# Designing a nanobody against an acylphosphatase

An arginine on a target helix, within reach of both an aspartate and an isoleucine of the starting nanobody, marks this site. The target is an acylphosphatase from Pirellulaceae. All structures and outcomes here are computed predictions, untested by experiment.

Target sequence: MSAPTTAKQYEVYYSGRVQGVGFRANARHISRRYVVTGFVRNLPDGRVHLLAEGEKEHVEQFLADIADSMAGNITAAHQSTAPASGKYVAFSIA

Starting nanobody: QVQLQESGGGLVQAGGSLRLSCAASGRTDNIYMVGWFRQAPGKEREFVAAILLRSGSSNYADSVKGRFTISRDNAKNTVYLQMNSLKPEDTAVYYCAAVADGEGGQIDVYWGQGTQVTVSS

Structure prediction before any mutation:
């Protein structure tokens, strides 16, 4: 009973005017609407690094809501996927 | 503070069923998500299932999907994990974790002490 397997890890690196604009707080706030875990953090190079785990459709809608709310700030988003690690308990700012 | 107490563990033959309970007490009104995790000897703790208390929306690890069901009874501040078609690989200590809003937009996580589930072949 593992097809459909839907538990996924999405890793996204956001570029643009994404630090110092409430990006991480917004992502955390949005995460409360979904069963997602993981983190969002600022990187020293000015990007935002986000990792989210959950059912594929839930994580994709979570990411879509972030993109919609931050559309004016994001200039690039580089996304990759993997099977969920299952190690995160909540979605937090790191 | 929030205290969590798991119950319902035990020894069961493969193919059998158990129902775990996670009862929350204390300041429970800020809890928005509850999850079950498990840890077998010599392995890292792994996610099993989680539920949003307000909507009832849930998520499962691939290894348990279709066999386990998470549910909640908000009036009793209790979350359940119904475990069916149990396999020896499900043997572990099962922990519940409550995720709550904390001060300043932070998240607080509370853990129970765990309940042992042993599935014999």
């Amino acid at each position: 009973m593992s097809a459909p397997t839907t538990a996924k890890q999405y890793e996204v690196y956001y570029s643009g005017r994404v630090q110092g604009v409430g990006f991480r707080a917004n992502a955390r706030h949005i995460s409360r609407r979904y069963v997602v875990t993981g983190f969002v953090r600022n990187l020293p190079d000015g990007r935002v690094h986000l990792l989210a785990e959950g059912e594929k459709e839930h994580v994709e809608q979570f990411l879509a809501d972030i993109a919609d709310s931050m559309a004016g700030n994001i200039t690039a988003a580089h996304q990759s996927t993997a099977p969920a690690s299952g190690k995160y308990v909540a979605f937090s700012i790191a | 503070q929030v205290q969590l107490q798991e119950s319902g563990g035990g020894l069961v033959q493969a193919g059998g069923s158990l129902r775990l309970s996670c009862a929350a007490s204390g300041r429970t009104d800020n809890i928005y998500m509850v999850g079950w995790f498990r840890q077998a000897p010599g392995k890292e703790r792994e996610f099993v299932a989680a539920i949003l208390l307000r909507s009832g929306s849930s998520n499962y690890a691939d290894s348990v999907k279709g066999r386990f069901t998470i549910s909640r009874d908000n009036a009793k501040n209790t979350v359940y994990l119904q475990m069916n078609s149990l396999k020896p690989e499900d043997t572990a200590v099962y922990y519940c974790a409550a995720v709550a809003d904390g001060e300043g937009g932070q998240i607080d996580v509370y853990w129970g002490q765990g309940t042992q589930v042993t599935v014999s072949s």

Numbering runs sequentially along each chain, not by an antibody scheme. Residues belong to the nanobody unless marked as the target's.

Initially, CDR3 meets target Arg28, the arginine above, along with target Arg32 and Ser92. CDR2 lies against target Arg33, Tyr34 and Val35, while CDR3 and framework side chains surround target Val89.

1. What do L52Y and N59T do in CDR2? Leu52 rests on target Arg33, Tyr34 and Val35, and Asn59 on target Val35, Gly54 and Glu55. Result: Predicted affinity decreases sharply from that of the starting design. No reliable binding arrangement emerges, so neither mutation can be singled out.

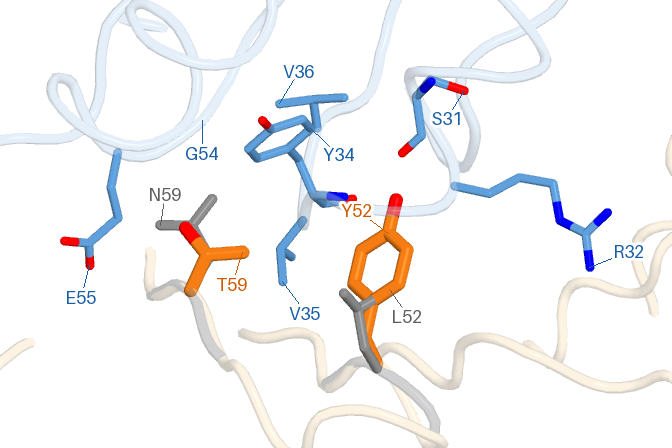
L52Y and N59T overlaid on the earlier pose near target Tyr34, Val35 and Glu55, with old side chains gray, new ones orange and target residues blue. Dashes in these pictures mark polar contacts in a single prediction; a bond that most other predictions lack is treated as absent in the text.

2. What about Y32H with D101A? Tyr32 in CDR1 lies against target Arg32, and Asp101 in CDR3 forms salt bridges with target Arg28 and Arg32. Result: This mutant is expected to be a much weaker binder than the start. Its placement is uncertain, but alanine cannot form salt bridges, which plausibly contributes.

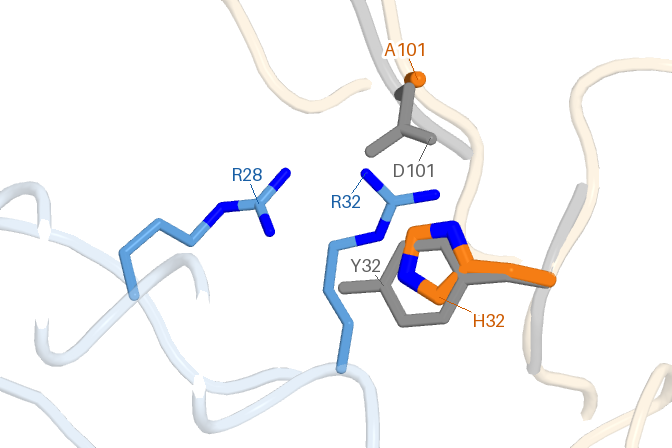
Y32H and D101A superimposed on the earlier pose, with target Arg28 and Arg32.

3. How do L52V and S57R fare in CDR2? Leu52 contacts target Arg33 through Val35, while Ser57 only grazes target Val35 and His58. Result: Predicted binding is far weaker than at the start. Val52 keeps leucine's partners, and Arg57 touches target Tyr34 and hydrogen-bonds to the backbone of target Arg33. However, framework Phe47 loses target Gly86 and Asp62 loses target Thr5, suggesting that the nanobody shifts.

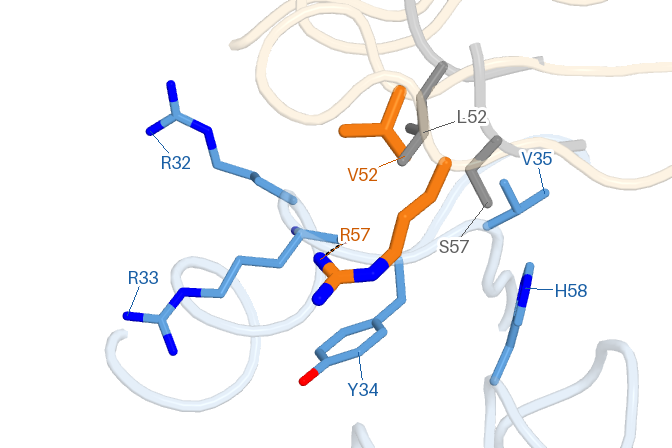
L52V and S57R with target Arg33, Tyr34, Val35 and His58.

4. What follows from S57N and G105K? Ser57 brushes target Val35 and His58, and Gly105 in CDR3 just reaches target Arg28. Result: The mutant is predicted to bind much more weakly than the start. There is no dependable model of its contacts, though a lysine near target Arg28 could be repelled.

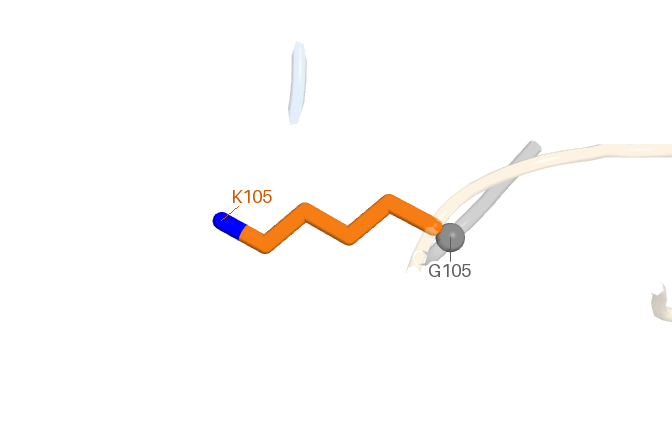
G105K overlaid on the earlier pose, with no target residue near enough to draw.

5. What happens with L52I and I107Q? Leu52 sits on target Arg33 through Val35, and Ile107 in CDR3 against target Arg28 and Ser92. Result: Relative to the start, predicted affinity decreases greatly. The complex cannot be modelled confidently; altered branching at 52 or the longer side chain at 107 could be responsible.

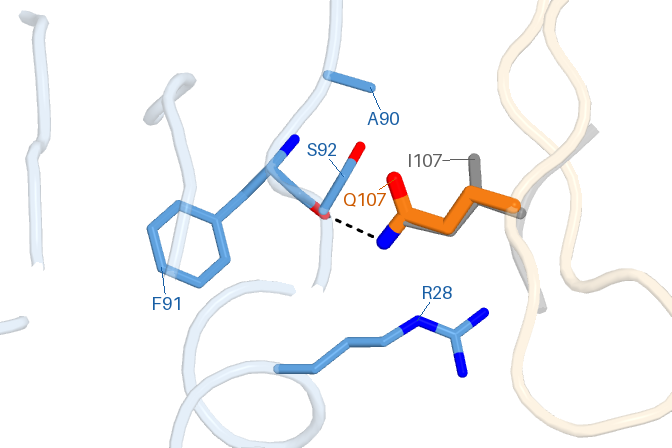
I107Q with target Arg28, Phe91 and Ser92.

6. How does S58T with I107D compare? Ser58 in CDR2 lightly touches target Val35, Glu55 and His58, while Ile107 meets target Arg28 and Ser92. Result: Predicted binding is weaker than at the start. Thr58 stays peripheral, Asp107 forms a salt bridge with target Arg28, and Lys65 gains a hydrogen bond to the backbone of target Thr5. Met33 and Asp62 lose their packing against target Val35 and Thr5, respectively, which may outweigh those gains.

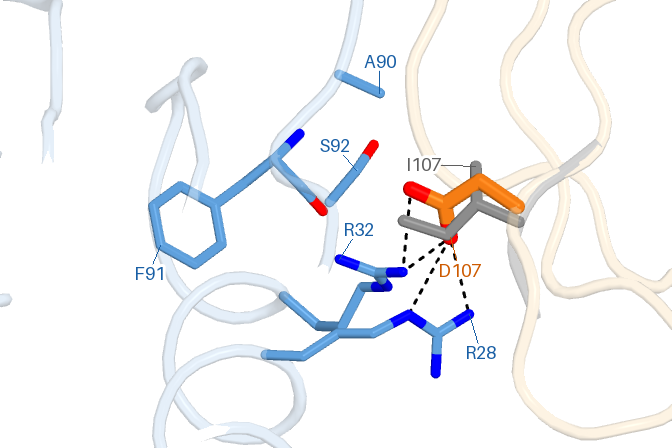
I107D with target Arg28, Arg32 and Ser92.

7. What if L52Y comes with Q106H? Leu52 lies along target Arg33 through Val35, and Gln106 in CDR3 skims target Arg28. Result: A far weaker binder than the start is expected. No trustworthy pose is found. Both mutants containing Tyr52 fare badly, which casts suspicion on that mutation without isolating it.

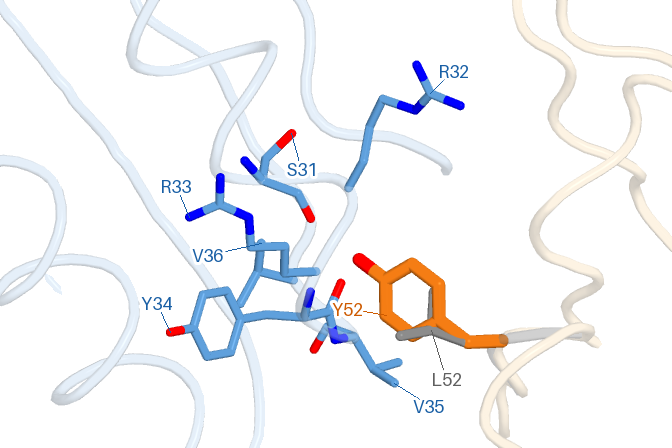
L52Y placed on the earlier pose, beside target Arg33, Tyr34 and Val35.

8. What does I107T do alone? Ile107 offers target Arg28 and Ser92 a purely nonpolar side chain. Result: Predicted affinity increases, and this becomes the best design so far. Thr107 keeps the contact with target Ser92 and hydrogen-bonds to target Arg28 and the backbone of target Phe91. Threonine is branched like isoleucine, so it probably fits the same space while adding a useful hydroxyl.

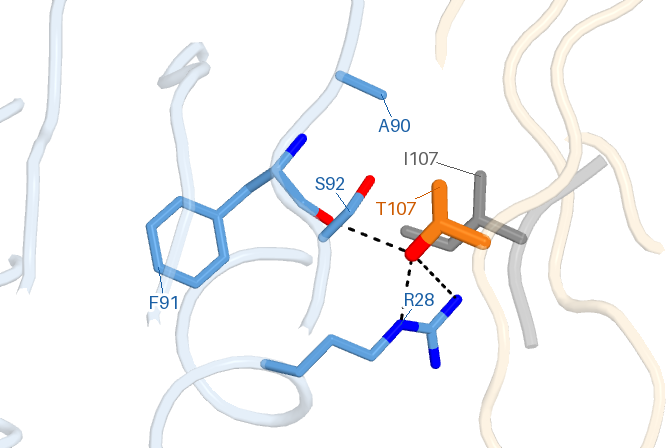
I107T with target Arg28, Phe91 and Ser92.

9. With Thr107 carried forward, what do Y32R and N59Y do? Tyr32 touches target Arg32, and Asn59 touches target Val35 and Glu55. Result: This mutant is predicted to bind far more weakly than the best design so far. Its pose is unresolved. Charge repulsion at 32 and crowding at 59 are both possible causes.

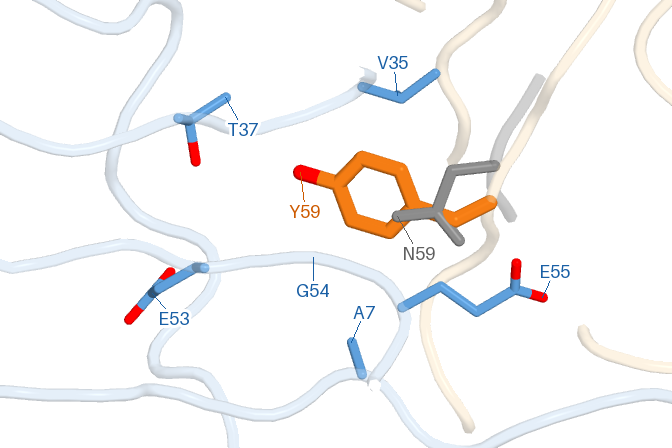
N59Y with target Val35, Gly54 and Glu55.

10. What is the effect of L52M and D101G? Leu52 rests against target Arg33 through Val35, and Asp101 pairs with target Arg28 and Arg32. Result: Predicted affinity decreases steeply against the best design so far. No contacts can be assigned with confidence, but losing the negative charge at 101 is again a plausible cost.

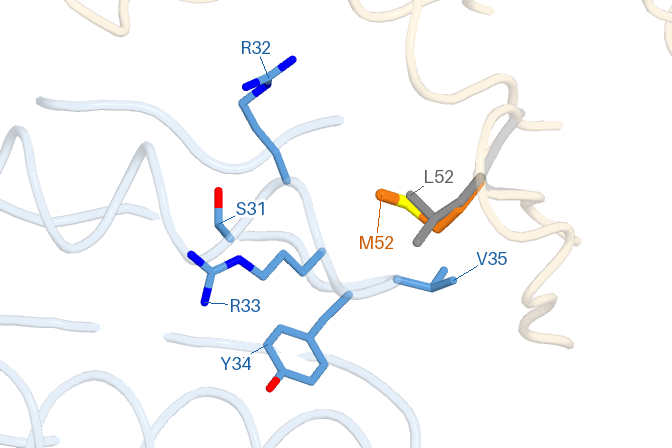
L52M overlaid on the earlier pose, near target Arg33, Tyr34 and Val35.

11. How about N59F with D101E? Asn59 contacts target Val35 and Glu55, while Asp101 bridges target Arg28 and Arg32. Result: Predicted binding is much weaker than for the best design so far. Phe59 adds contacts with target Ala7 and Gly54, but Glu101 pairs only with target Arg32. Side-chain length may therefore matter alongside charge, although Phe59 could share the blame.

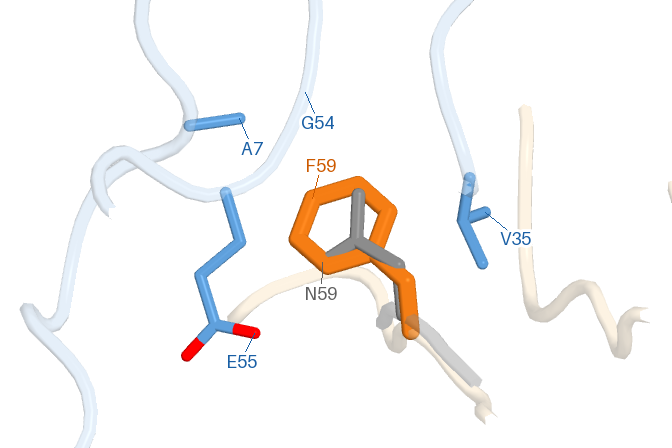
N59F with target Ala7, Val35, Gly54 and Glu55.

12. What does Y32D do by itself? Tyr32 leans on target Arg32. Result: The mutant is expected to be a much weaker binder than the best design so far. Asp32 forms salt bridges with target Arg28 and Arg32, yet Asp101 loses its packing against target Arg32, and the Gln106 backbone loses a hydrogen bond to target Arg28. The new carboxylate may compete for arginines that CDR3 already engages.

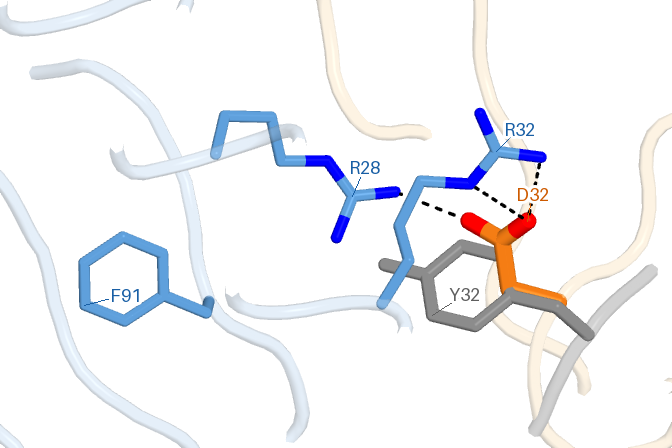
Y32D with target Arg28, Arg32 and Phe91.

13. What comes of N30S in CDR1 and G104D in CDR3? Neither Asn30 nor Gly104 touches the target consistently. Result: The mutant is predicted to bind more tightly, and both mutations join the best design so far. Ser30 and Asp104 also lack lasting target contacts, so the interface contacts do not explain the gain.

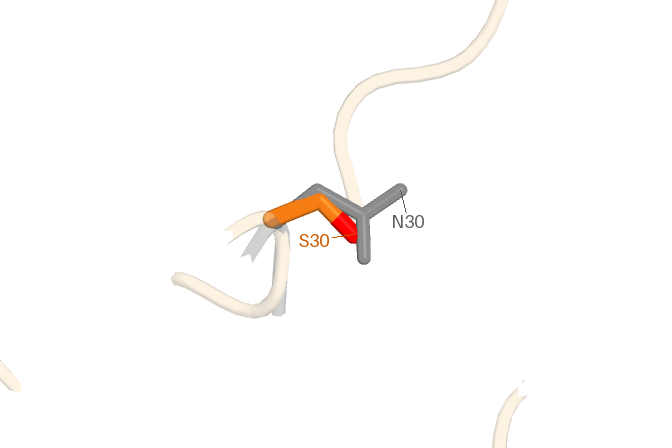
N30S, with no target residue close enough to show.

14. What does L52F do alone? Leu52 nestles against target Arg33, Tyr34 and Val35. Result: Compared with the best design so far, predicted affinity decreases sharply. No convincing pose emerges. Taken with the earlier replacements, this suggests that the surface prefers leucine's particular shape to hydrophobic side chains in general.

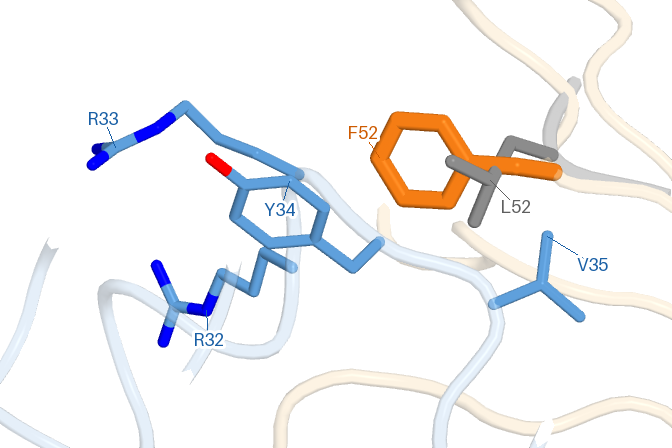
L52F with target Arg33, Tyr34 and Val35.

15. How do S55D and Q106N fare? Ser55 in CDR2 has no persistent target contact, and Gln106 hydrogen-bonds through its backbone to target Arg28. Result: Predicted binding is stronger, making this the best design so far, with both mutations kept. Asn106 retains that bond, lies against target Ile93 and hydrogen-bonds to its backbone. The shorter amide may be better placed, though Asp55 could contribute despite having no steady contact.

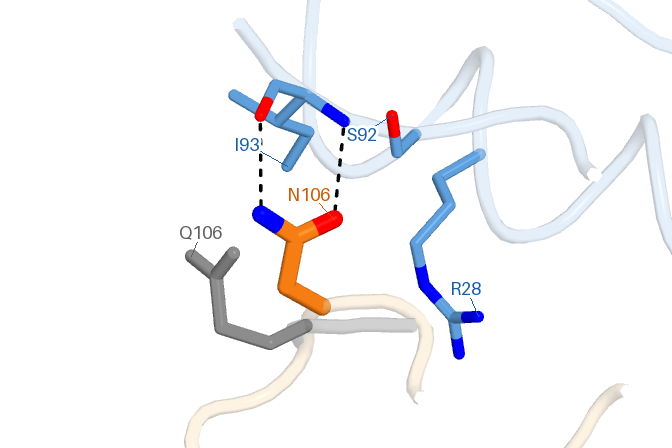
Q106N with target Arg28, Ser92 and Ile93.

16. What happens with N106I? Asn106 engages target Ile93 and, through its own backbone, target Arg28. Result: The mutant is predicted to bind more weakly than the best design so far. Ile106 keeps the backbone bond but loses target Ile93, while Val99 gains contact with target Val89. The missing amide probably accounts for the decline.

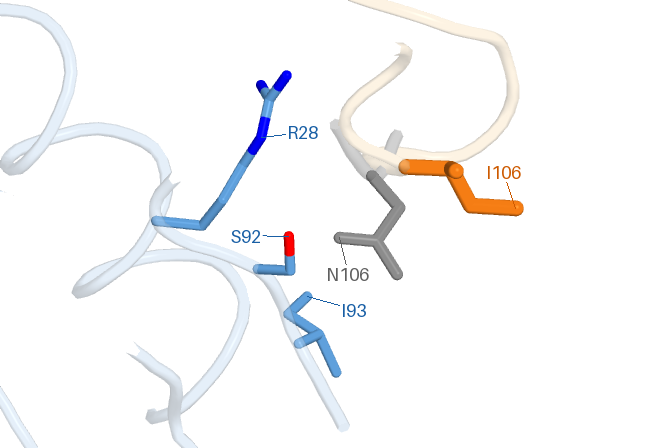
N106I with target Arg28, Ser92 and Ile93.

The best design overall is mutant 15, carrying N30S, S55D, G104D, Q106N and I107T. Its interface is modelled confidently, and its predicted binding is far stronger than at the start.

Final nanobody: QVQLQESGGGLVQAGGSLRLSCAASGRTDSIYMVGWFRQAPGKEREFVAAILLRDGSSNYADSVKGRFTISRDNAKNTVYLQMNSLKPEDTAVYYCAAVADGEDGNTDVYWGQGTQVTVSS

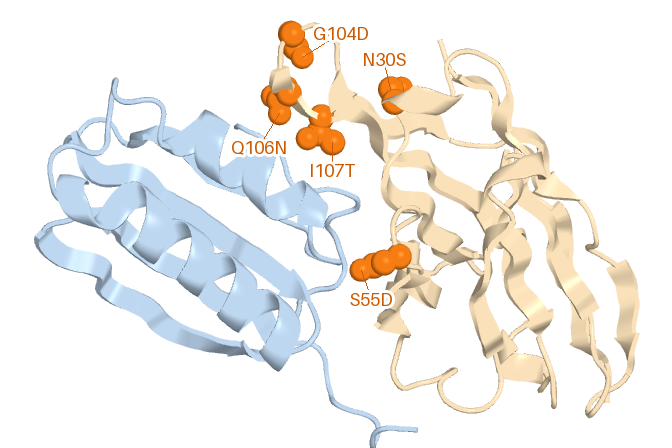
The final complex, with the target pale blue, the nanobody pale orange and side chains that differ from the start as orange spheres.

What does this target want from a binder? The predictions favor short polar side chains in CDR3: Asp101 to pair with target Arg28 and Arg32, Asn106 to reach the backbone of target Ile93, and Thr107 to bond with target Arg28 and the backbone of target Phe91.

Elsewhere, the favored design keeps Tyr32 against target Arg32, Leu52 on target Tyr34 and Val35, and Asn59 beside target Val35 and Glu55. It also retains nonpolar contacts from Met33 to target Val35 and from Phe37, Val109 and Trp111 to target Val89, plus a salt bridge from Lys65 to target Glu55, though no mutant tests these five positions.

Single mutations argue against phenylalanine at 52, aspartate at 32 and isoleucine at 106. Paired mutations add less certain warnings against other replacements of Tyr32 and Leu52, and against changing Asn59 or Asp101. The predictions also disfavor extra salt bridges to the target's arginines when existing contacts are lost in exchange.